Binder variants against an MmcQ/YjbR family protein

An aspartate on a target helix stood out at this site, with histidine and arginine side chains of the starting binder gathered around it. Nearby lay more acidic residues, a leucine, and a helical face rich in alanine. The target was an MmcQ/YjbR family DNA-binding protein from Actinomycetota, and the binder was a helical minibinder of 64 residues.

Target sequence: MSTFEDVARLARALPETEETTSWGNLTWAVRSGGKAKPKGFVWERPLSKKDQAFLTAEGAEVPPNEVILGVRVDGLAEKEAVLAANPDFMFTTPHFNGYPAVLVRLDRVDEARLREVVTDAWLAVAPKKLADQFLAGETDS

Starting binder sequence: MSPEETFKRALEEYARLLRNGDLRGLREFVREVVAFAIRQGAGRDHRLGRLYRLFMGLYRVFVQ

Modelled complex:
């Protein structure tokens, strides 16, 4: 069982990551160098009424907003696969159709899995050089 | 073939099998990817680790 405090700690451990606010929601973003704005990879994502109606219509549970994490993935093929692999804590709504992101229930994921989720999201958006440097350090460990 | 290219091709084949409704083929392929990742040292390479973790998750859903 994880919280946004756990997300913050895990995200801060990743290189070139900053915490910011987007539309009133905490966002963790990786710096991409130069004048480019940092890229958000995980964020607080409260459900809209439309999202909630969709979940209810599908017969799905509507989780509380304080446990819902938005997570970038590295493309739509990976999105489909991670959703299929993790039905107990990952989901999506039509709002995210065509966008390479999924939603995660923090109350259903332990720290070890959350670390993997946050790290993979960071890798999905980090500049290639930074990602390669990070991966080289992980391999040597 | 790089771990990144291997990951991409595995996802493409998974998606193909799923679209075709080939569930027996899908289960066999998922099992093969998990075994491949283990043999290639998934614990030493994060990208192979990502392949392993994803396909182990799929294995639990589709093979068990």
């Amino acid at each position: 069982m994880s919280t946004f405090e756990d997300v913050a700690r895990l995200a801060r451990a990743l290189p070139e990551t900053e915490e910011t606010t987007s539309w009133g929601n905490l966002t963790w973003a990786v710096r991409s160098g130069g004048k480019a704005k940092p890229k958000g990879f995980v964020w607080e994502r409260p459900l809209s009424k439309k999202d909630q109606a969709f979940l209810t219509a599908e017969g799905a549970e509507v989780p509380p907003n304080e446990v819902i994490l938005g997570v970038r993935v590295d493309g739509l093929a990976e999105k489909e696969a991670v959703l299929a692999a993790n039905p107990d804590f990952m989901f999506t709504t039509p709002h995210f159709n065509g966008y390479p992101a999924v939603l995660v229930r923090l109350d259903r994921v332990d720290e070890a899995r959350l670390r993997e989720v946050v790290t993979d999201a960071w890798l999905a958006v980090a500049p290639k050089k930074l990602a390669d440097q990070f991966l080289a350090g992980e391999t040597d460990s | 073939m790089s771990p990144e290219e291997t990951f991409k091709r595995a996802l493409e084949e998974y998606a193909r099998l799923l679209r075709n409704g080939d569930l027996r083929g899908l289960r066999e392929f998922v099992r093969e990817v998990v075994a491949f990742a283990i043999r290639q040292g998934a614990g030493r390479d994060h990208r192979l680790g990502r392949l392993y973790r994803l396909f182990m998750g799929l294995y639990r859903v589709f093979v068990q």

All structures and rankings here came from prediction, and none from measurement. Each candidate carried one or more swaps in the template, meaning the best binder up to that point, and was ranked against it.

The aspartate was target D120. In the starting model, binder helix 3 met it with H46, R50 and R53, then laid L54, L58 and V61 along the nonpolar surface formed by target A81, V82, A84, A85 and P87. From binder helix 1, F7, L11 and Y14 covered target A77, E78 and A81.

1. L54F+G57D+R60G ranked far lower than the starting template. Binder L54 had rested on target A81 and V82, binder G57 had only grazed target A85, and binder R60 had sat near the similarly charged target R113. The candidate could not be placed reliably, so its new contacts were unknown. A bulky ring or an acid facing this nonpolar surface might have been responsible, but the comparison did not separate the swaps.

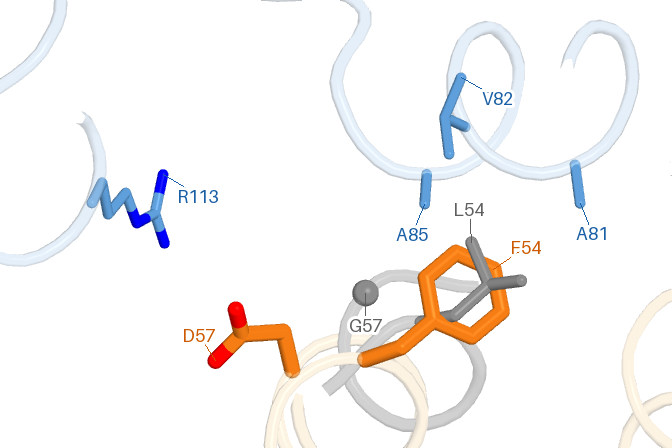
Binder swaps L54F+G57D are shown with old side chains in gray and new ones in orange, beside target A81, V82, A85 and R113 in blue. Only one of the repeated predictions is pictured each time, with dashes for its possible hydrogen bonds; some don't hold up in repeat predictions, and the text doesn't count them.

2. R47T+R53N+L58M also ranked far lower. In the template, binder R47 lay against target L135, binder R53 formed salt bridges with target E116 and D120, and binder L58 covered target A84 and A85. No dependable complex emerged after the swaps. Trading long, positive side chains for short, neutral ones beside an acidic patch was a plausible cause, though the methionine could also have contributed.

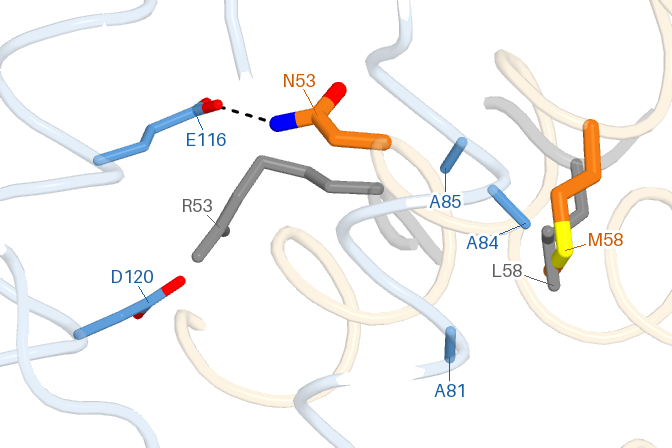
Binder swaps R53N+L58M are shown with target A81, A84, A85, E116 and D120.

3. R47S, on its own, ranked far lower. The arginine, early in binder helix 3, had leaned on target L135, and with serine there the binder's position became uncertain. Arginine offers both a charged tip and a hydrocarbon stem that can lie against a leucine. Serine offers neither, so the loss could have reflected reach, charge or both.

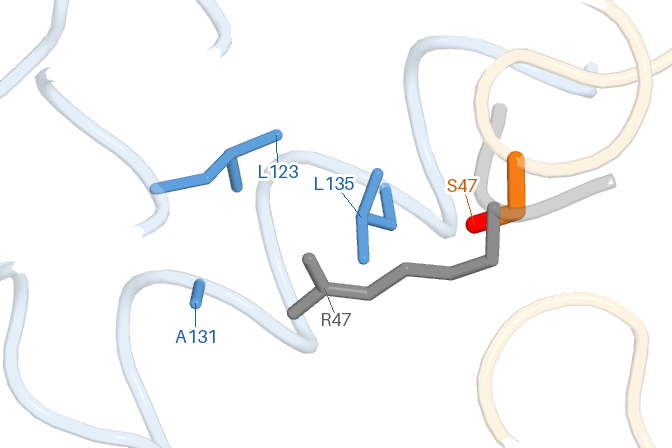
Binder swap R47S is shown with target L123, A131 and L135.

4. With L54F alone, the candidate ranked far lower. The leucine had fitted against target A81 and V82 in the middle of the interface, whereas the phenylalanine variant had no trustworthy placement. Small target side chains let helices approach closely, which probably left too little room for a rigid ring. This swap was enough to produce a drop like that of candidate 1, without showing that the other swaps there were harmless.

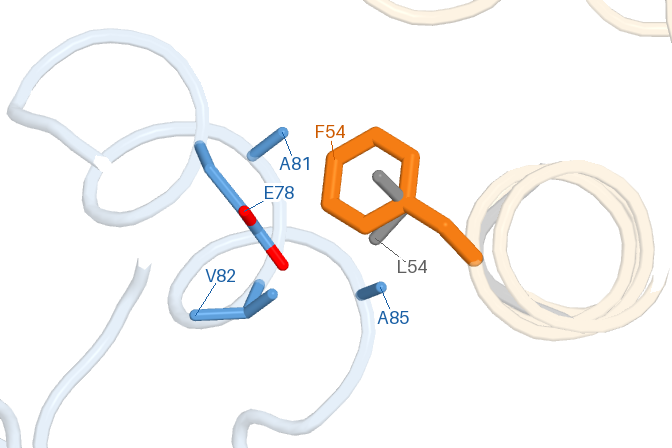
Binder swap L54F is laid onto the template's pose, next to target E78, A81, V82 and A85.

5. R44S ranked lower. Binder R44 sat in the loop before helix 3 and made only glancing contact with target T139, yet the serine variant lacked a well-defined position on the target. So faint a contact did not explain the result. The lost positive charge or a change in the loop's shape may have mattered.

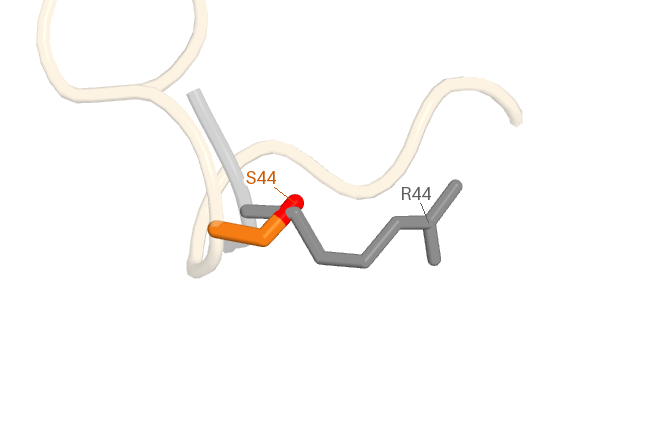
Binder swap R44S is shown, with no target residue near enough to draw.

6. L54V+L58Y+V61P ranked far lower. These positions made up the nonpolar stripe of binder helix 3, which had run from target A81 and V82 across A84 and A85 to P87. The new contacts could not be assigned. Valine shortened one side chain, tyrosine enlarged another, and proline removed a backbone hydrogen-bond donor from the helix, so any of them might have disturbed the fit.

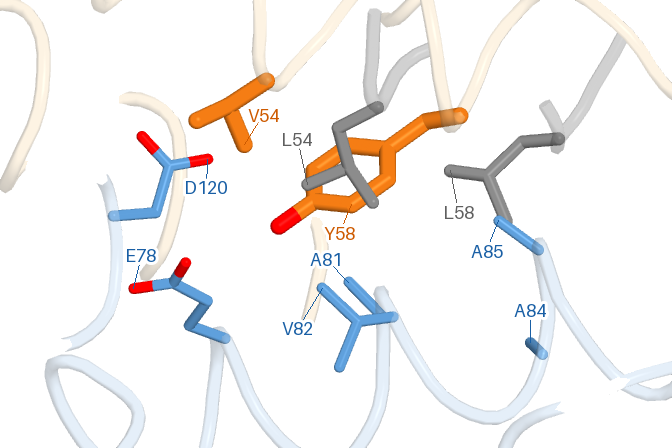
Binder swaps L54V+L58Y are shown with target E78, A81, V82, A84, A85 and D120.

7. R44T ranked far lower than the template. It replaced the loop arginine that had brushed target T139, and again the complex was poorly defined. Threonine, like serine, removed a positive charge, and its branching close to the backbone might also have strained the loop. The contacts gave no reason for the steeper fall.

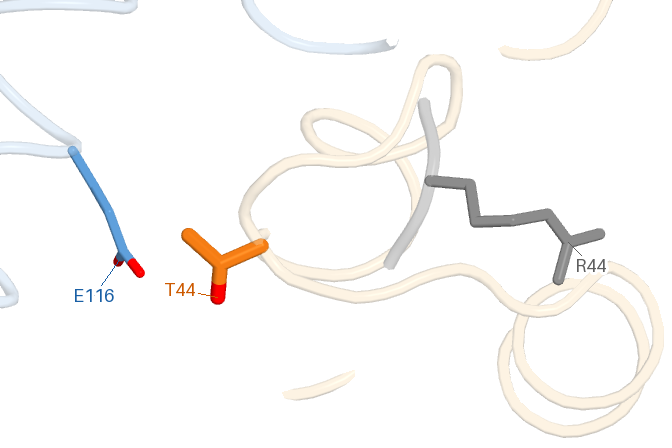
Binder swap R44T is overlaid on the template's pose, with target E116 drawn.

8. The combination L23I+Y52F+R60E ranked far lower. Neither L23 in binder helix 2 nor Y52 in helix 3 had touched the target consistently, while binder R60 had been close to target R113. Reversing that charge looked favorable on simple electrostatic grounds, but the candidate had no reliable placement. The old contacts did not account for this, and an effect on the binder's own fold remained possible.

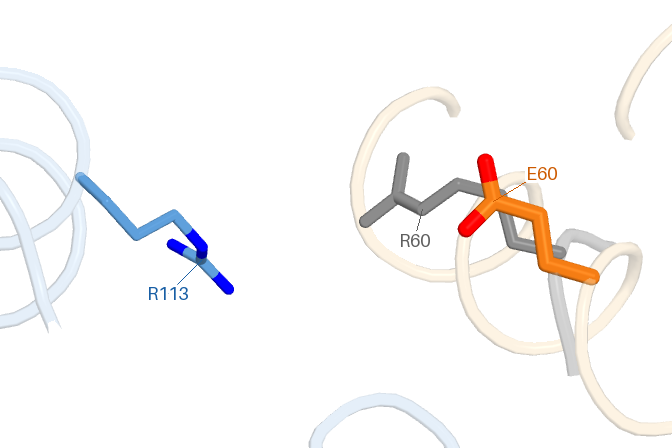
Binder swap R60E is shown with target R113.

9. H46E ranked far lower. The histidine had formed a hydrogen bond with target D120 and rested against target L135, while the glutamate variant gave no credible arrangement. The likeliest reading was that a negative side chain was poorly tolerated so close to the target's aspartate.

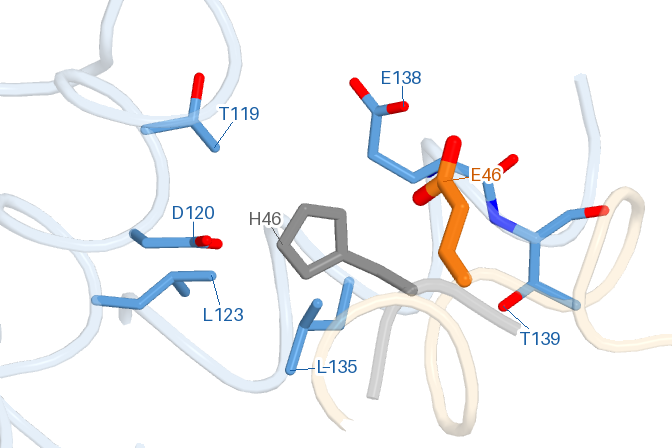
Binder swap H46E is laid onto the template's pose among target T119, D120, L123, L135, E138 and T139.

10. R44F ranked far lower, leaving the starting binder as the template. The arginine's passing contact with target T139 gave way to an uncertain complex. Small polar, branched and aromatic replacements had now all lost ground at binder position 44, which argued against size alone as the cause. Their shared loss of positive charge near an acidic target was a reasonable inference, although no salt bridge supported it.

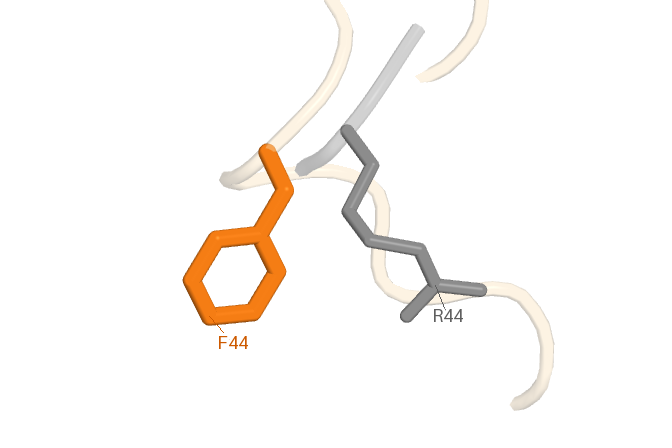
Binder swap R44F is shown, with no target residue within drawing range.

11. R50K ranked far higher. Binder R50 had simply lain against target D120. The lysine kept that contact and added a salt bridge to target E78, and elsewhere binder H46 gained a hydrogen bond to target E138. Since the charge was unchanged, the benefit probably came from geometry, with lysine's compact tip fitting among the acids better than arginine's broad, flat one. R50K was carried forward in the template.

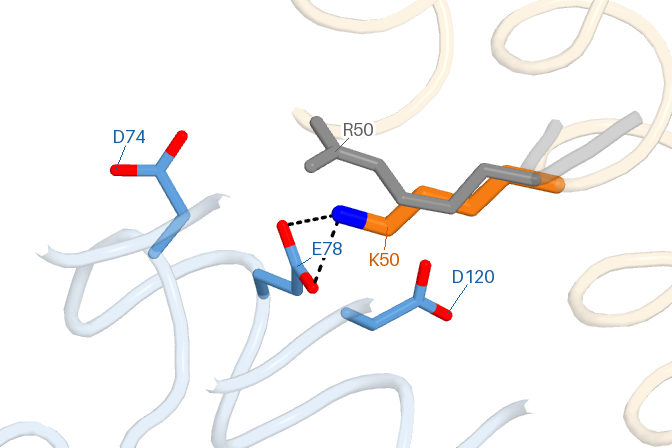
Binder swap R50K is shown with target D74, E78 and D120.

12. Y14V ranked far higher than the R50K template. The tyrosine in binder helix 1 had pressed on target A81, which the valine hardly reached. However, binder E12 now met target A77, and binder A15 met target A77 and E80. Binder F7 left target E78, and binder H46 lost its hydrogen bond to target D120 and its contact with target L123. Removing the large ring apparently let helix 1 settle differently against the target, in a way that outweighed those losses. The template now held Y14V+R50K.

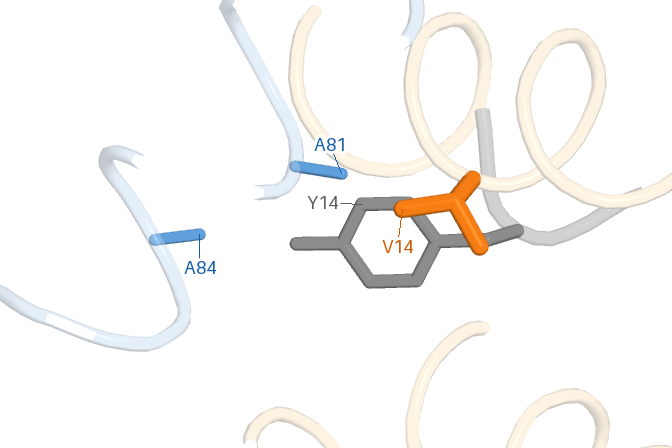
Binder swap Y14V is shown with target A81 and A84.

13. L18K ranked lower. In the template, L18 of binder helix 1 lay across target E80 and A84. The lysine retained only A84 and formed no salt bridge with E80, while binder E12 and A15 both lost touch with target A77. Leucine's nonpolar bulk seemed to help seat this helix, and a nearby acid was not enough to make a positive charge useful.

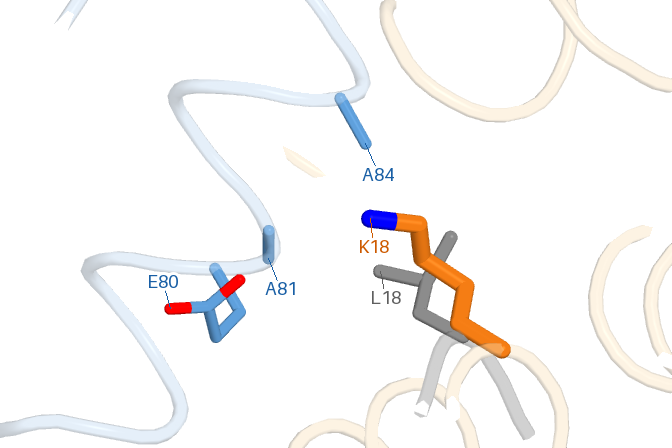
Binder swap L18K is shown with target E80, A81 and A84.

14. L54I ranked about level with the template. Isoleucine kept the leucine's contacts with target A81 and V82 and also reached target E78, and binder V14 closed onto target A81. A nonpolar side chain of the same size was thus tolerated where phenylalanine had not been, but the added contacts brought no clear advantage. The template stayed unchanged.

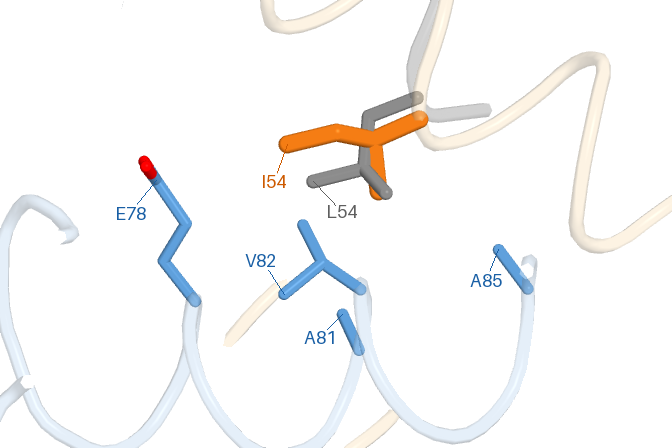
Binder swap L54I is shown with target E78, A81, V82 and A85.

15. H46R+G49S+L54I ranked higher. Binder H46 had been resting on target E138, whereas the arginine lay against target L135 and donated hydrogen bonds to the backbone of target F134 and L135. Binder position 49 had no lasting target contact before or after. Binder I54 again added target E78, and binder V14 again met target A81. Binder R60 took the place of R53 as the positive charge near target R113. Because L54I alone had made little difference, arginine's reach to the carbonyls at the end of a target helix was an attractive explanation, but H46R was never separated from its companions. All three swaps entered the template.

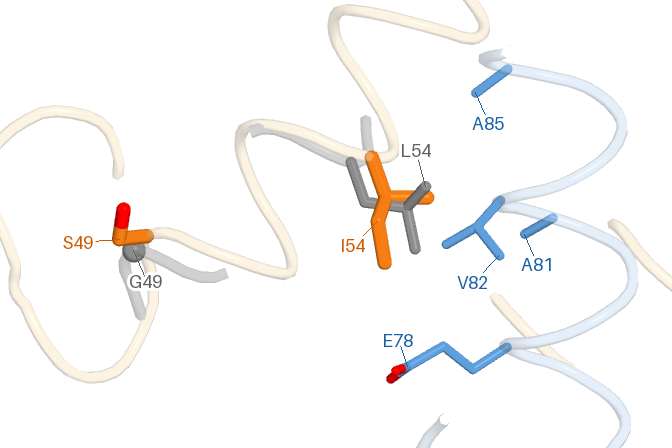
Binder swaps G49S+L54I are shown with target E78, A81, V82 and A85.

16. R46I+G57M+L58V ranked lower. Binder I46 still touched target L135 but could not make the arginine's hydrogen bonds. Binder M57 only skimmed target A85 and N86, adding little over glycine, and V58 only skimmed target A81 and A85, where leucine had covered A84 and A85. Binder L11 gained target A77, but binder V14, L18 and R47 lost target A81, E80 and L135, respectively. Both the missing hydrogen bonds and the looser packing could have contributed.

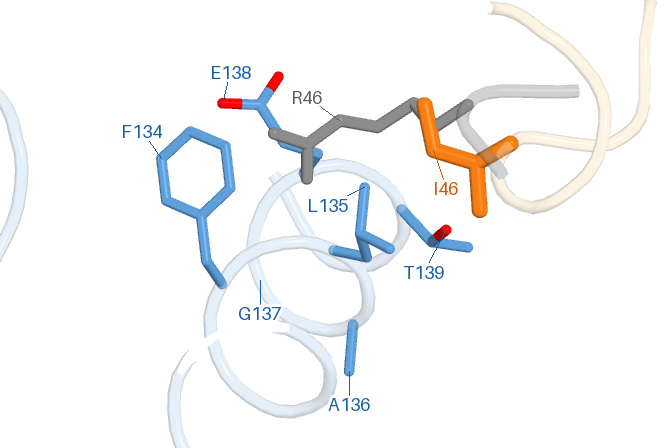
Binder swap R46I is shown with the target stretch from F134 to T139.

17. With L58W, the candidate ranked far lower. The tryptophan kept the leucine's contacts with target A84 and A85, spread onto target A81 and formed a hydrogen bond to its backbone. Meanwhile, binder E12 and A15 lost target A77, and binder V14 lost target A81. The large ring appeared to win its local contacts by pushing helix 1 away from the surface that both binder helices shared.

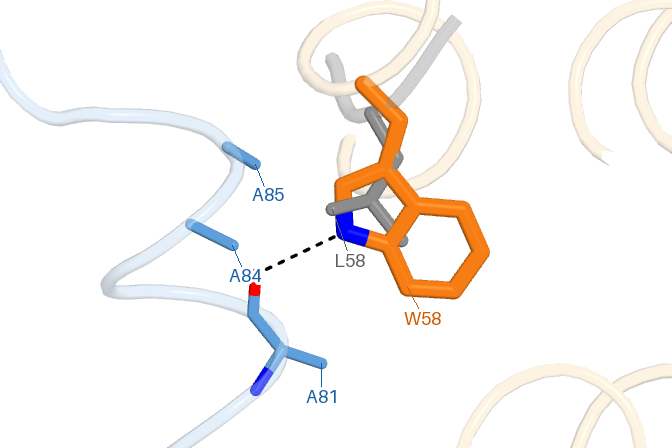
Binder swap L58W is shown with target A81, A84 and A85.

18. K50Y+I54M+L58F ranked far lower. In the template, binder K50 formed salt bridges with target D74 and E78 and touched target D120, while binder I54 and L58 covered the target helix from E78 to A85. The candidate could not be positioned with confidence. Tyrosine removed the bridging charge, and the other swaps reshaped a closely fitting stripe. Either change could have been costly, and their shares were unresolved.

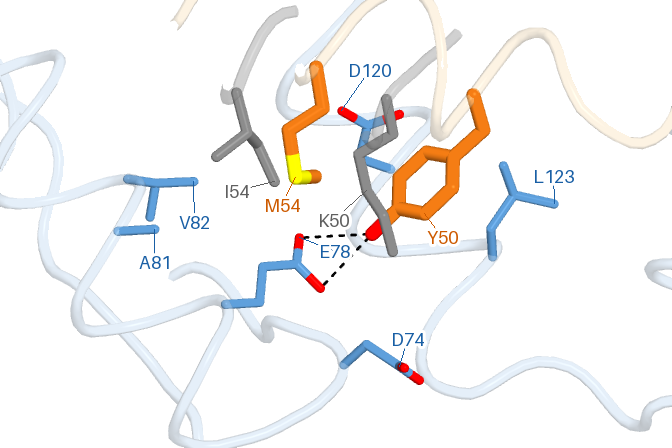
Binder swaps K50Y+I54M are shown with target D74, E78, A81, V82, D120 and L123.

19. R60E left the rank essentially unchanged and was not kept. Binder R60 had been near the positive target R113, and the glutamate removed that pairing without forming any stable contact of its own. The apparent repulsion therefore probably cost little. This also hinted that R60E had not by itself caused the fall of candidate 8, although that candidate had a different template.

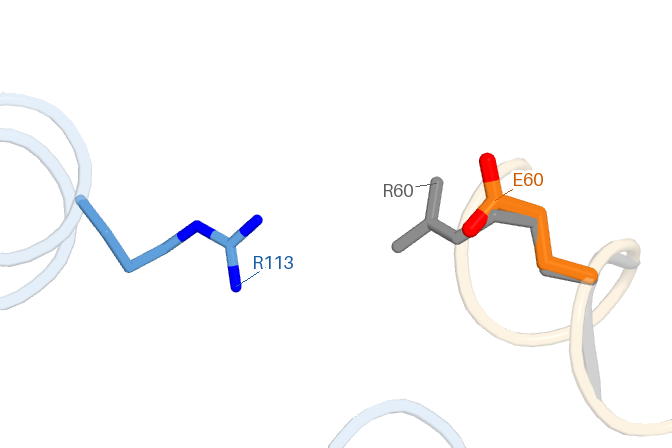
Binder swap R60E is shown beside target R113.

The best design overall was candidate 15, which carried Y14V+H46R+G49S+R50K+L54I relative to the start. It ranked far higher than the starting binder, and its interface was predicted with confidence.

Final binder sequence: MSPEETFKRALEEVARLLRNGDLRGLREFVREVVAFAIRQGAGRDRRLSKLYRIFMGLYRVFVQ

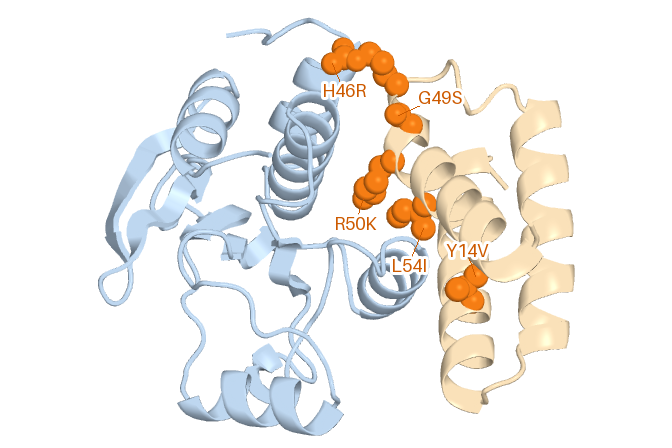
The whole final complex is shown with the target in pale blue, the binder in pale orange, and side chains that differ from the start as orange spheres.

Taken together, the predictions favored long, positive side chains on the first part of binder helix 3. Lysine was preferred over arginine at binder position 50, where it bridged target D74 and E78 beside D120. In the final model, binder R53 paired with target E116 and D120, binder R47 paired with target D132 while lying on L135, and binder R46 reached the backbone of target F134 and L135. Single swaps supported K50 and R47, whereas the case for R46 and R53 rested on contacts and combined swaps. Binder R44 was also worth keeping, for reasons its contacts did not reveal.

Against the target's alanine-rich helix, the predictions favored nonpolar side chains of modest size. On binder helix 3, that meant leucine or isoleucine at 54 and leucine at 58, with V61 and F62 continuing the contact over target A84, A85 and P87. On binder helix 1, it meant valine over tyrosine at 14 and leucine over lysine at 18, with L11, E12 and A15 lying close to target A77, E78 and E80. The changes to avoid were aromatic rings at binder positions 54 and 58, an acid at 46, and loss of the arginines at 44 and 47. Extra contacts at one position did not ensure a higher rank, and the models favored side chains that let both binder helices sit against the target together.